Nanobody mutations at the interface with an ankyrin repeat protein

The target is an ankyrin repeat protein from Pseudomonadota.

Target sequence: MRTDLCLALMTDTDPDWYELRNALYAGDYDRSAALVASRPELIHLMNGIGETVLHFLAVENDQAAVAWLHSRGADVNTKNSFKEPVVFEVAALGYKELFLWLVTAGADPFTEGSDGQGIVDHLLEYDKDEMVDWVRSQVNGL

Starting nanobody, numbered sequentially along the chain: QVQLVESGGGLVQPGRSLRLSCAASGYNLSHSKVAWYRQAPGKQRELVASIFGGGYTRYADSVKGRFTISRDNGKNTVYLQMNSLKPEDTAVYYCNVISENYWGQGTQVTVSS

Modelled complex:
């Protein structure tokens, strides 16, 4: 094993990213607030797939934690390392309530992802035809 | 104690296929986000593919259409099926449980004409 390089690869994600995620998993908002207060940039740090804690928890359909993070300034318009916005992933996963919440909170359903694809093209690529119909029914101009 | 063990690497000619496995012990993969990364000598590690849930998969542009990530929850194993291999795919491949930041030790894939 290449000691120095392997250790760097194995620890790329800041441990406090996981500490914040775990506090939110536990519903420990006092701990979560203390972490963000002591280290405000924490809500912008990304894991190895380019997700902030908000982005990661949105993919897990944790609306309460997402809303809490947003109230602390977390960005609902981040893109992962595949250039996919939060709202694209939430739509592709079928999380209708969280999708609507995100749009109300300022997530842009007209944003572009990988190769300039819009949300409809993204959904079609993954055979999510029912969700295409649904997002069009909720957002004028899609 | 959590362990991730990659296997299935080897030396193959261009155009051939390999299937990599990442078997987990001490951790249940069924609800976690798992990714494959690769690192060629002298290059930065790059993300190859990820899987979450029952089949929500993503691929880097360089492998899209050629590689398929999948999961067998009964075997607690994530796979990377690599078709139409090219010399550019030569690297050590690592699996990573993004959810908890667990890493395997890697498996070497060499594609040489």
């Amino acid at each position: 094993m290449r000691t120095d390089l392997c250790l760097a690869l194995m620890t790329d994600t800041d441990p406090d990213w996981y500490e914040l995620r775990n506090a939110l998993y536990a519903g420990d908002y006092d701990r979560s607030a203390a972490l963000v207060a002591s280290r405000p940039e924490l809500i912008h740090l990304m894991n190895g797939i380019g997700e902030t804690v908000l982005h990661f928890l949105a993919v897990e359909n944790d609306q309460a934690a997402v809303a809490w993070l947003h109230s602390r300034g977390a960005d609902v318009n981040t893109k992962n390392s595949f250039k996919e916005p939060v709202v694209f992933e939430v739509a592709a996963l079928g999380y209708k309530e969280l999708f609507l919440w995100l749009v109300t909170a300022g997530a842009d359903p007209f944003t572009e992802g990988s190769d300039g694809q819009g949300i409809v093209d993204h959904l079609l690529e993954y055979d999510k035809d029912e969700m295409v119909d649904w997002v069009r029914s909720q957002v004028n101009g899609l | 104690q959590v362990q991730l063990v990659e296997s299935g690497g080897g030396l193959v000619q261009p155009g051939r296929s390999l299937r990599l496995s990442c078997a987990a012990s001490g951790y249940n993969l069924s609800h976690s986000k798992v990714a494959w990364y690769r690192q060629a000598p002298g290059k930065q590690r790059e993300l190859v593919a990820s899987i979450f849930g029952g089949g929500y998969t993503r691929y880097a542009d360089s492998v899209k259409g050629r590689f398929t990530i999948s999961r067998d929850n009964g075997k607690n194993t994530v796979y990377l099926q690599m078709n139409s291999l090219k010399p550019e795919d030569t690297a050590v491949y690592y699996c990573n449980v993004i959810s908890e930041n667990y890493w395997g030790q890697g498996t070497q894939v060499t594609v040489s004409s």

All structures and binding outcomes described here are computed, not measured.

Round 1. Mutating the nanobody's Asn101 to Tyr, in the CDR3 loop, is predicted to destabilize the complex severely. Asn101 rests against the target's Tyr18, where a large ring may not fit. The variant cannot be placed reliably, so crowding is only a possibility, and the starting design remains the current lead.

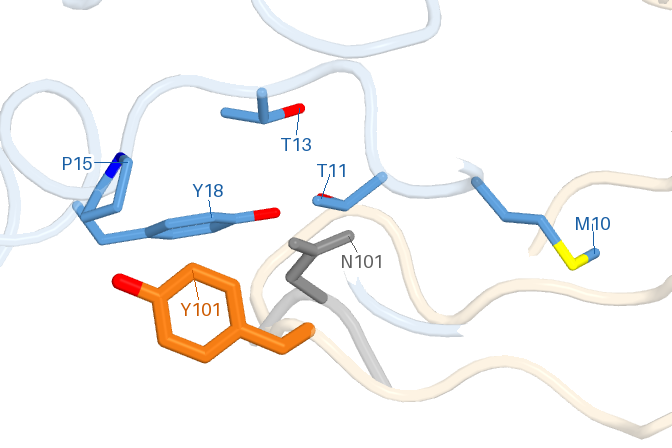
Asn101 (gray) to Tyr (orange), with target residues including Thr13, Pro15 and Tyr18 in blue. The close-ups each come from a single predicted structure, whose polar contacts are dashed; the text follows the consensus of the predictions, so the two can differ.

Round 2. Tyr56 to Trp, in CDR2, comes out far behind in the prediction and is dropped. The tyrosine hydrogen-bonds to target Glu89 and lies against Ala92 and Leu93. Tryptophan is bulkier and lacks the hydroxyl, either of which could matter, but there is no dependable structure to consult.

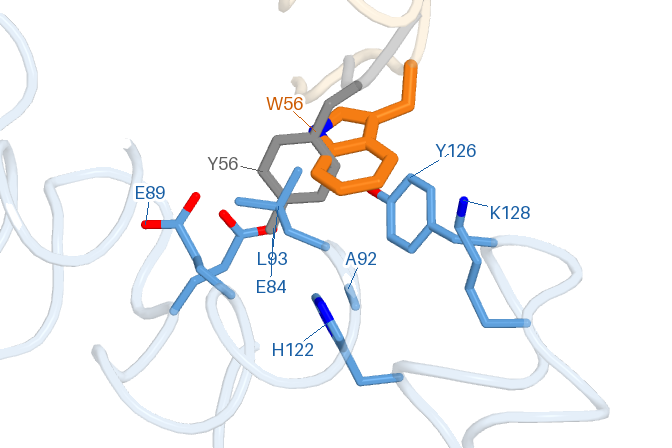
Tyr56 to Trp, near target Glu89, Ala92 and Leu93.

Round 3. Arg58 to Ala in CDR2 and Ser99 to Asp in CDR3 are together predicted to boost binding, and both enter the current lead. Ala58 still touches target Phe82 but gives up arginine's salt bridge to Glu84 and hydrogen bonds to His122 and Tyr126. His122 now bonds to the nanobody's Tyr56. Asp99 keeps the backbone hydrogen bond to target Arg21 and gains contact with target Phe56, although its negative charge sits near that of Glu60. The gains apparently outweigh the losses, but neither mutation can be credited alone.

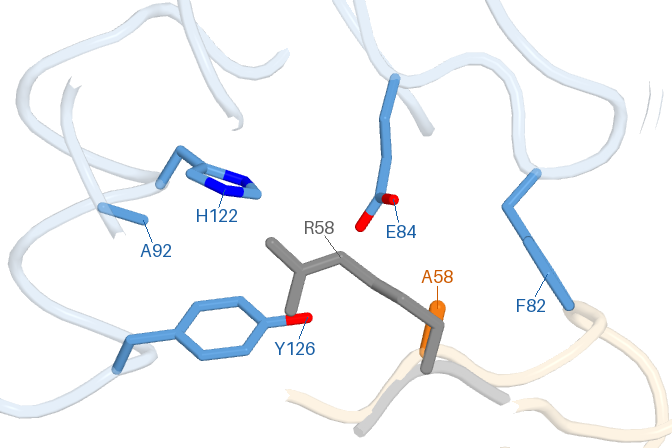
Arg58 to Ala, with target Phe82, Glu84, His122 and Tyr126.

Round 4. Changing Tyr56 to Asn makes the nanobody less likely to bind, by the model, and the lead stands. The shorter side chain still meets target Tyr126 but loses the hydrogen bonds to Glu89 and His122 and the packing against Ala92 and Leu93. Other contacts shift too, and the nanobody's Arg45 loses a salt bridge to target Asp12. A polar group seems insufficient without the ring's reach.

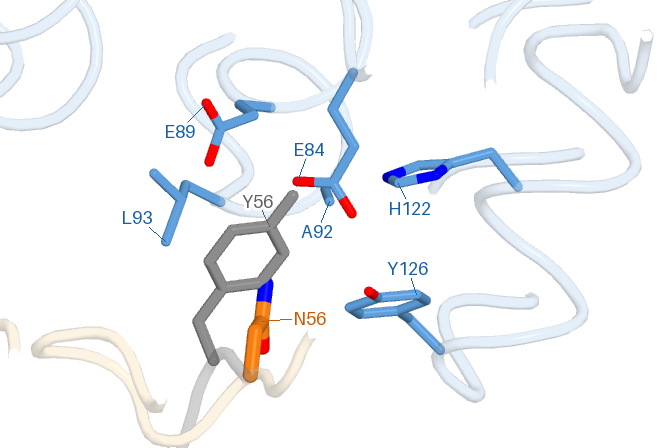
Tyr56 to Asn, with target Glu89, His122 and Tyr126.

Round 5. Ile98 to Val, in CDR3, comes out ahead in the prediction and is carried forward. Both residues make a backbone hydrogen bond to target Tyr18 and sit against Ile49, so the contacts do not explain the gain. Valine, similarly branched but one carbon smaller, may simply fit more easily.

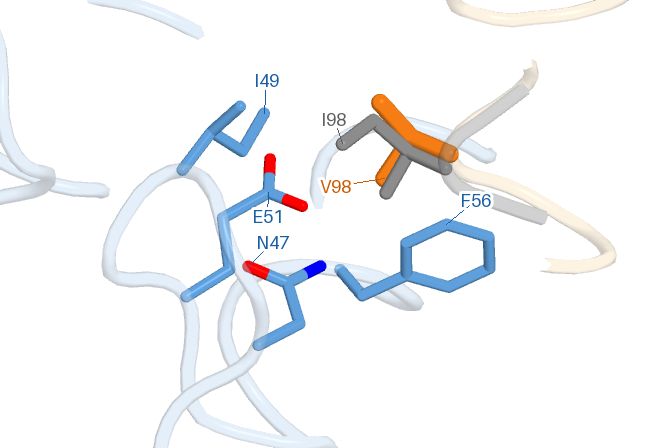
Ile98 to Val, among target Asn47, Ile49, Glu51 and Phe56.

Round 6. The mutation Tyr56 to Phe is predicted to diminish binding and is not kept. The ring stays against target Ala92, Leu93 and Tyr126 and also meets Lys128, but the hydrogen bonds to Glu89 and His122 go with the hydroxyl. The nanobody's Phe52 changes partners, and its Lys64 loses a salt bridge to target Glu125. The hydroxyl may help hold the surrounding interface in register.

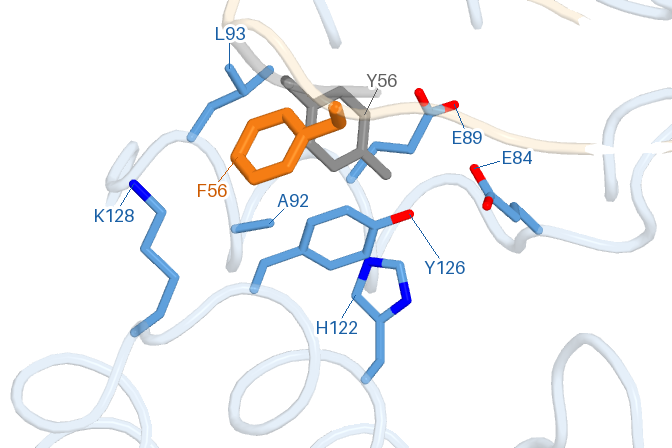
Tyr56 to Phe, with target Glu89, Leu93, His122 and Lys128.

Round 7. With Lys33 to Val, in CDR1, the nanobody is much less likely to bind, by the model, so lysine stays. Lys33 lies along target Ile49 and forms a salt bridge with Glu51. The variant has no reliable placement, but a short, uncharged side chain could not supply that ion pair.

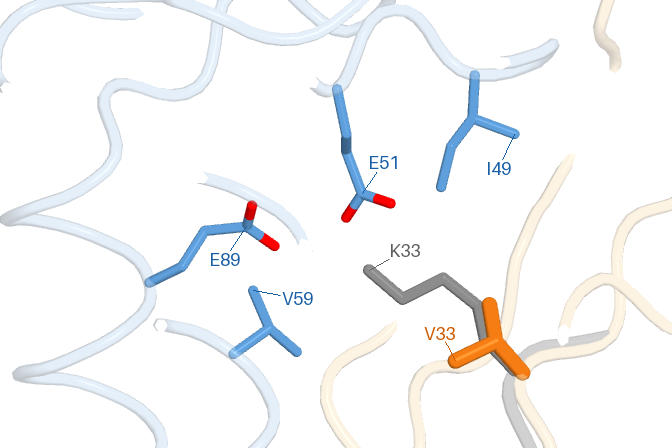
Lys33 to Val, overlaid on the earlier design's pose, with target Ile49 and Glu51.

Round 8. Tyr56 to Leu falls far behind the current lead in the prediction. Leucine preserves the contacts with target Ala92, Leu93 and Tyr126 but cannot hydrogen-bond to Glu89 or His122. Meanwhile the nanobody's Lys64 trades target Glu125 for Ser114 and Asp115. Hydrophobic contact alone appears inadequate at position 56.

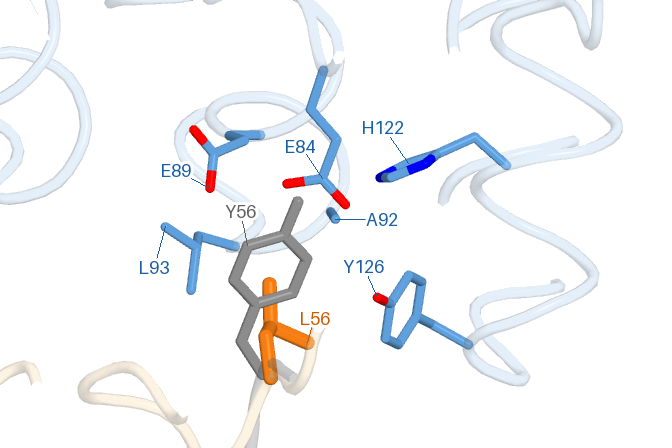
Tyr56 to Leu, with target Glu89, Ala92, Leu93 and Tyr126.

Round 9. Asp99 to Thr is predicted to stabilize the complex, and this variant becomes the current lead. Threonine retains the backbone hydrogen bond to target Arg21 and the contact with target Phe56 while removing the negative charge beside Glu60. Relief of that repulsion is the likely benefit, and it comes even though the nanobody's Tyr56 loses its bond to target His122.

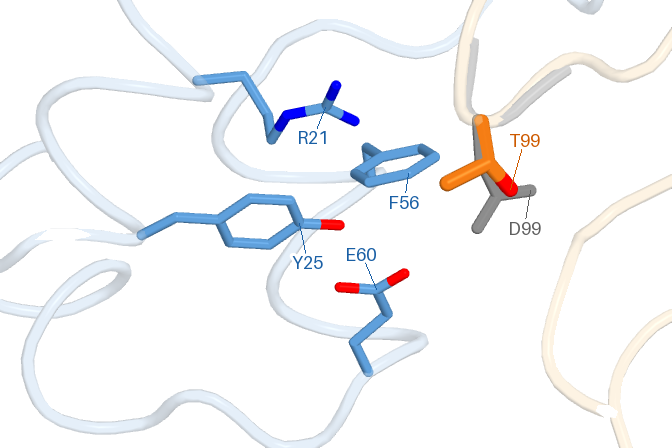
Asp99 to Thr, with target Arg21, Tyr25, Phe56 and Glu60.

Round 10. Combining Tyr56 to Val with Tyr59 to Met, both in CDR2, is predicted to diminish binding sharply, and neither is kept. In the lead, Tyr56 bonds to target Glu89 and nestles among its neighbours, whereas Tyr59 only grazes target Phe82. Position 56 is therefore the likelier cause, but the mutations are not separated and the variant's structure is uncertain.

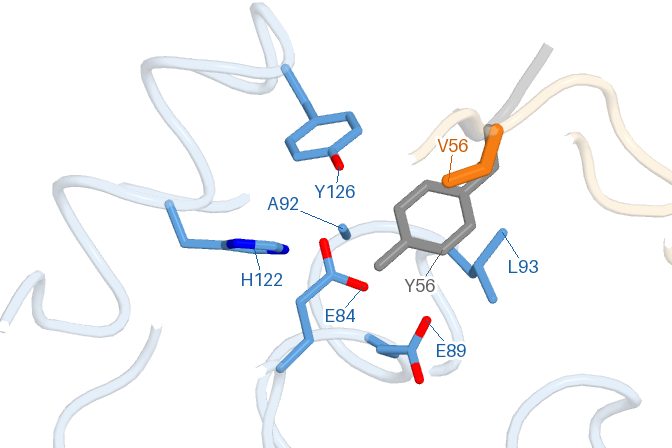
Tyr56 to Val, overlaid on the earlier design's pose, with target Glu89, Ala92 and Leu93.

Round 11. Val98 to Phe leaves the nanobody far less likely to bind, by the model, and is discarded. Valine sits against target Ile49 with its backbone bonded to Tyr18. No trustworthy pose emerges for the variant, but the preference for valine over both isoleucine and phenylalanine suggests limited room.

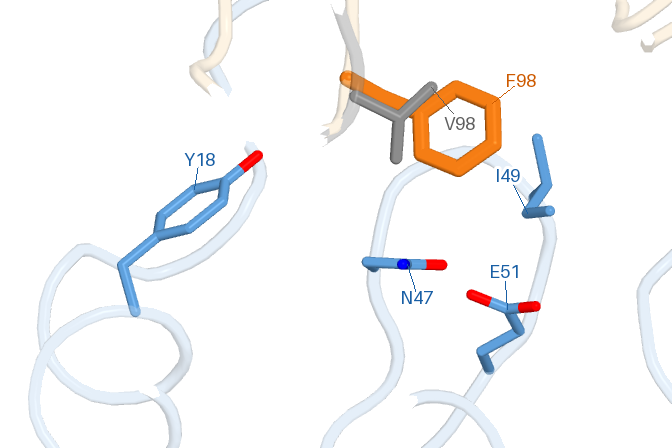
Val98 to Phe, with target Tyr18, Asn47, Ile49 and Glu51.

Round 12. Mutating Thr99 to Phe is predicted to destabilize the complex greatly, so threonine remains. Thr99 touches target Phe56 while its backbone bonds to Arg21. A large ring might prevent so close an approach, although the model settles on no clear arrangement that would show this.

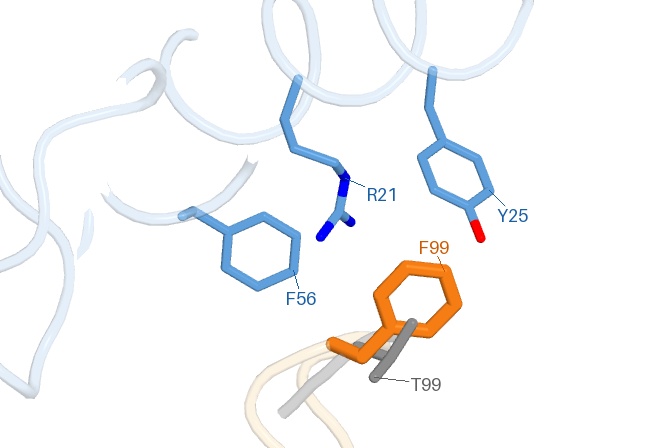
Thr99 to Phe, with target Arg21, Tyr25 and Phe56.

Round 13. Tyr56 to Phe, now tried in the lead carrying Thr99, comes out far behind in the prediction. The ring again contacts target Ala92, Leu93, Tyr126 and Lys128 without engaging Glu89. The nanobody's Phe52 loses touch with target Glu60, and a new salt bridge from its Lys64 to target Asp115 does not compensate. Since this lead already lacks the bond to target His122, Glu89 looks like the hydroxyl's important partner.

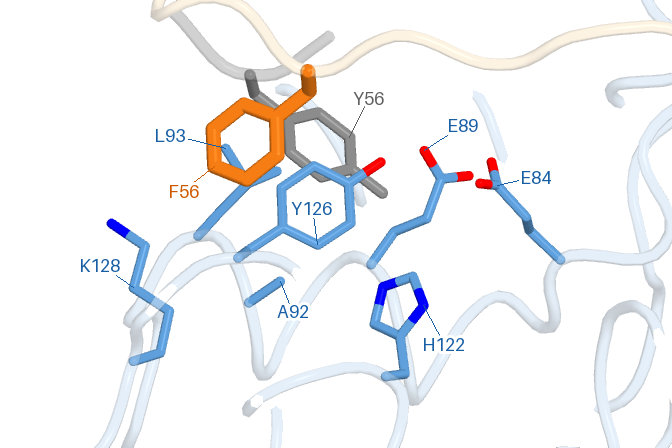
Tyr56 to Phe, with target Glu89, Ala92, Tyr126 and Lys128.

Round 14. Repeated in the current lead, Tyr56 to Trp is predicted to diminish binding greatly and is set aside. The indole touches target Ala92 and Tyr126 but loses Glu89 and Leu93. The nanobody's Phe52 and Thr99 also part from target Glu60 and Phe56, respectively, while its framework gains polar contacts. The larger ring seems to shift how the binder sits.

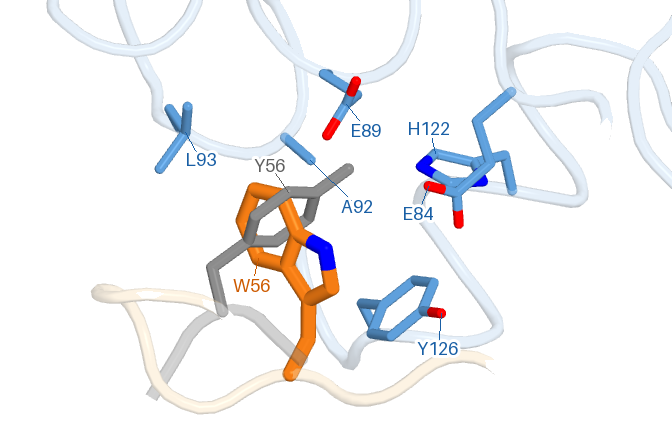
Tyr56 to Trp, with target Glu89, Ala92, Leu93 and Tyr126.

Round 15. A variant pairing Tyr56 to Phe with Asn101 to Arg is much less likely to bind, by the model, and the lead is unchanged. It removes the hydroxyl that bonds to target Glu89 and substitutes a long, charged side chain for the one beside Tyr18. Its placement is unreliable, and because the phenylalanine is costly by itself, arginine's effect cannot be judged.

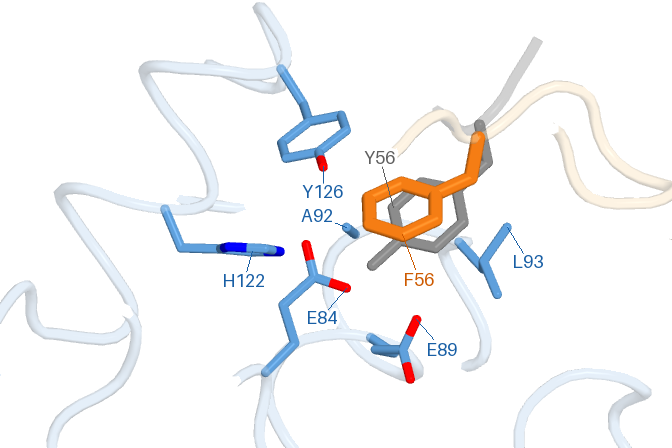
Tyr56 to Phe, overlaid on the earlier design's pose, with target Glu89, Leu93 and Tyr126.

Round 16. The prediction puts Asn101 to Thr far behind the current lead. Threonine still touches target Tyr18, but the nanobody's adjacent Glu100 loses its salt bridge to target Arg21, while its Asp61 gains a hydrogen bond to target Ser114. Branching close to the backbone may disturb a CDR3 shape that asparagine permits.

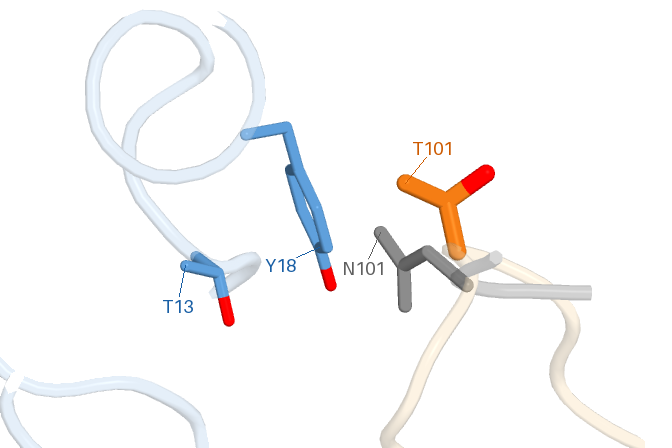
Asn101 to Thr, beside target Thr13 and Tyr18.

Round 17. Lys33 to Phe is predicted to destabilize the complex severely and is not adopted. Lysine contacts target Ile49 and pairs with Glu51, whereas the variant's contacts cannot be assigned with confidence. That small and large hydrophobic replacements both fare poorly suggests that the charge matters.

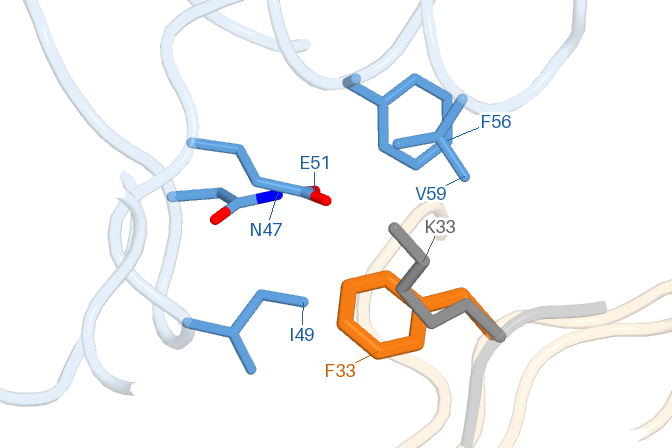
Lys33 to Phe, overlaid on the earlier design's pose, with target Ile49, Glu51 and Val59.

The best design overall is the lead from round 9, which comes out far ahead of the starting nanobody in the prediction and has a confidently modelled interface. It carries Arg58 to Ala, Ile98 to Val and, by way of aspartate, Ser99 to Thr.

Final sequence: QVQLVESGGGLVQPGRSLRLSCAASGYNLSHSKVAWYRQAPGKQRELVASIFGGGYTAYADSVKGRFTISRDNGKNTVYLQMNSLKPEDTAVYYCNVVTENYWGQGTQVTVSS

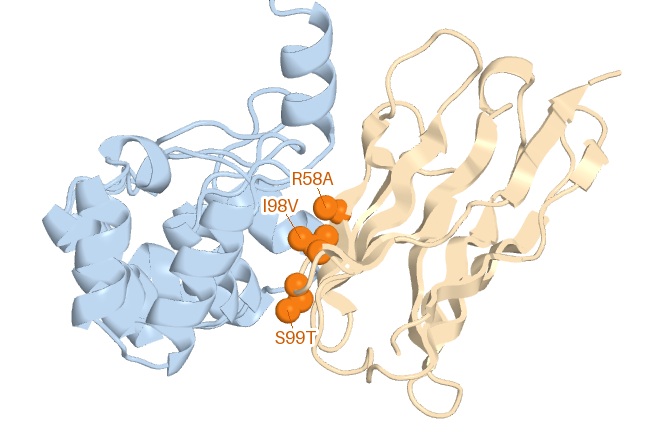
The whole final complex, with the target in pale blue, the nanobody in pale orange and the side chains that differ from the start as orange spheres.

Against this target, the predictions favor binder side chains that combine nonpolar contact with a well-placed polar tip. Tyr56 covers target Ala92, Leu93 and Tyr126 while bonding to Glu89, and Lys33 lies along target Ile49 while pairing with Glu51. Alanine suffices at binder position 58, beside target Phe82, although it is never tested alone. The binder's Leu47 and Phe52 add hydrophobic contact, and its Glu100 and Lys64 form salt bridges to target Arg21 and Glu125, but these positions are not varied.

In CDR3, the predictions favor compact residues: valine at 98 against target Ile49 and uncharged threonine at 99 against target Phe56, with their backbones bonded to target Tyr18 and Arg21, and asparagine at 101 beside that same tyrosine. They disfavor aromatic bulk at these CDR3 positions, threonine at 101, a negative charge near target Glu60, hydrophobic replacements for the binder's Lys33, and every substitute tried for its Tyr56.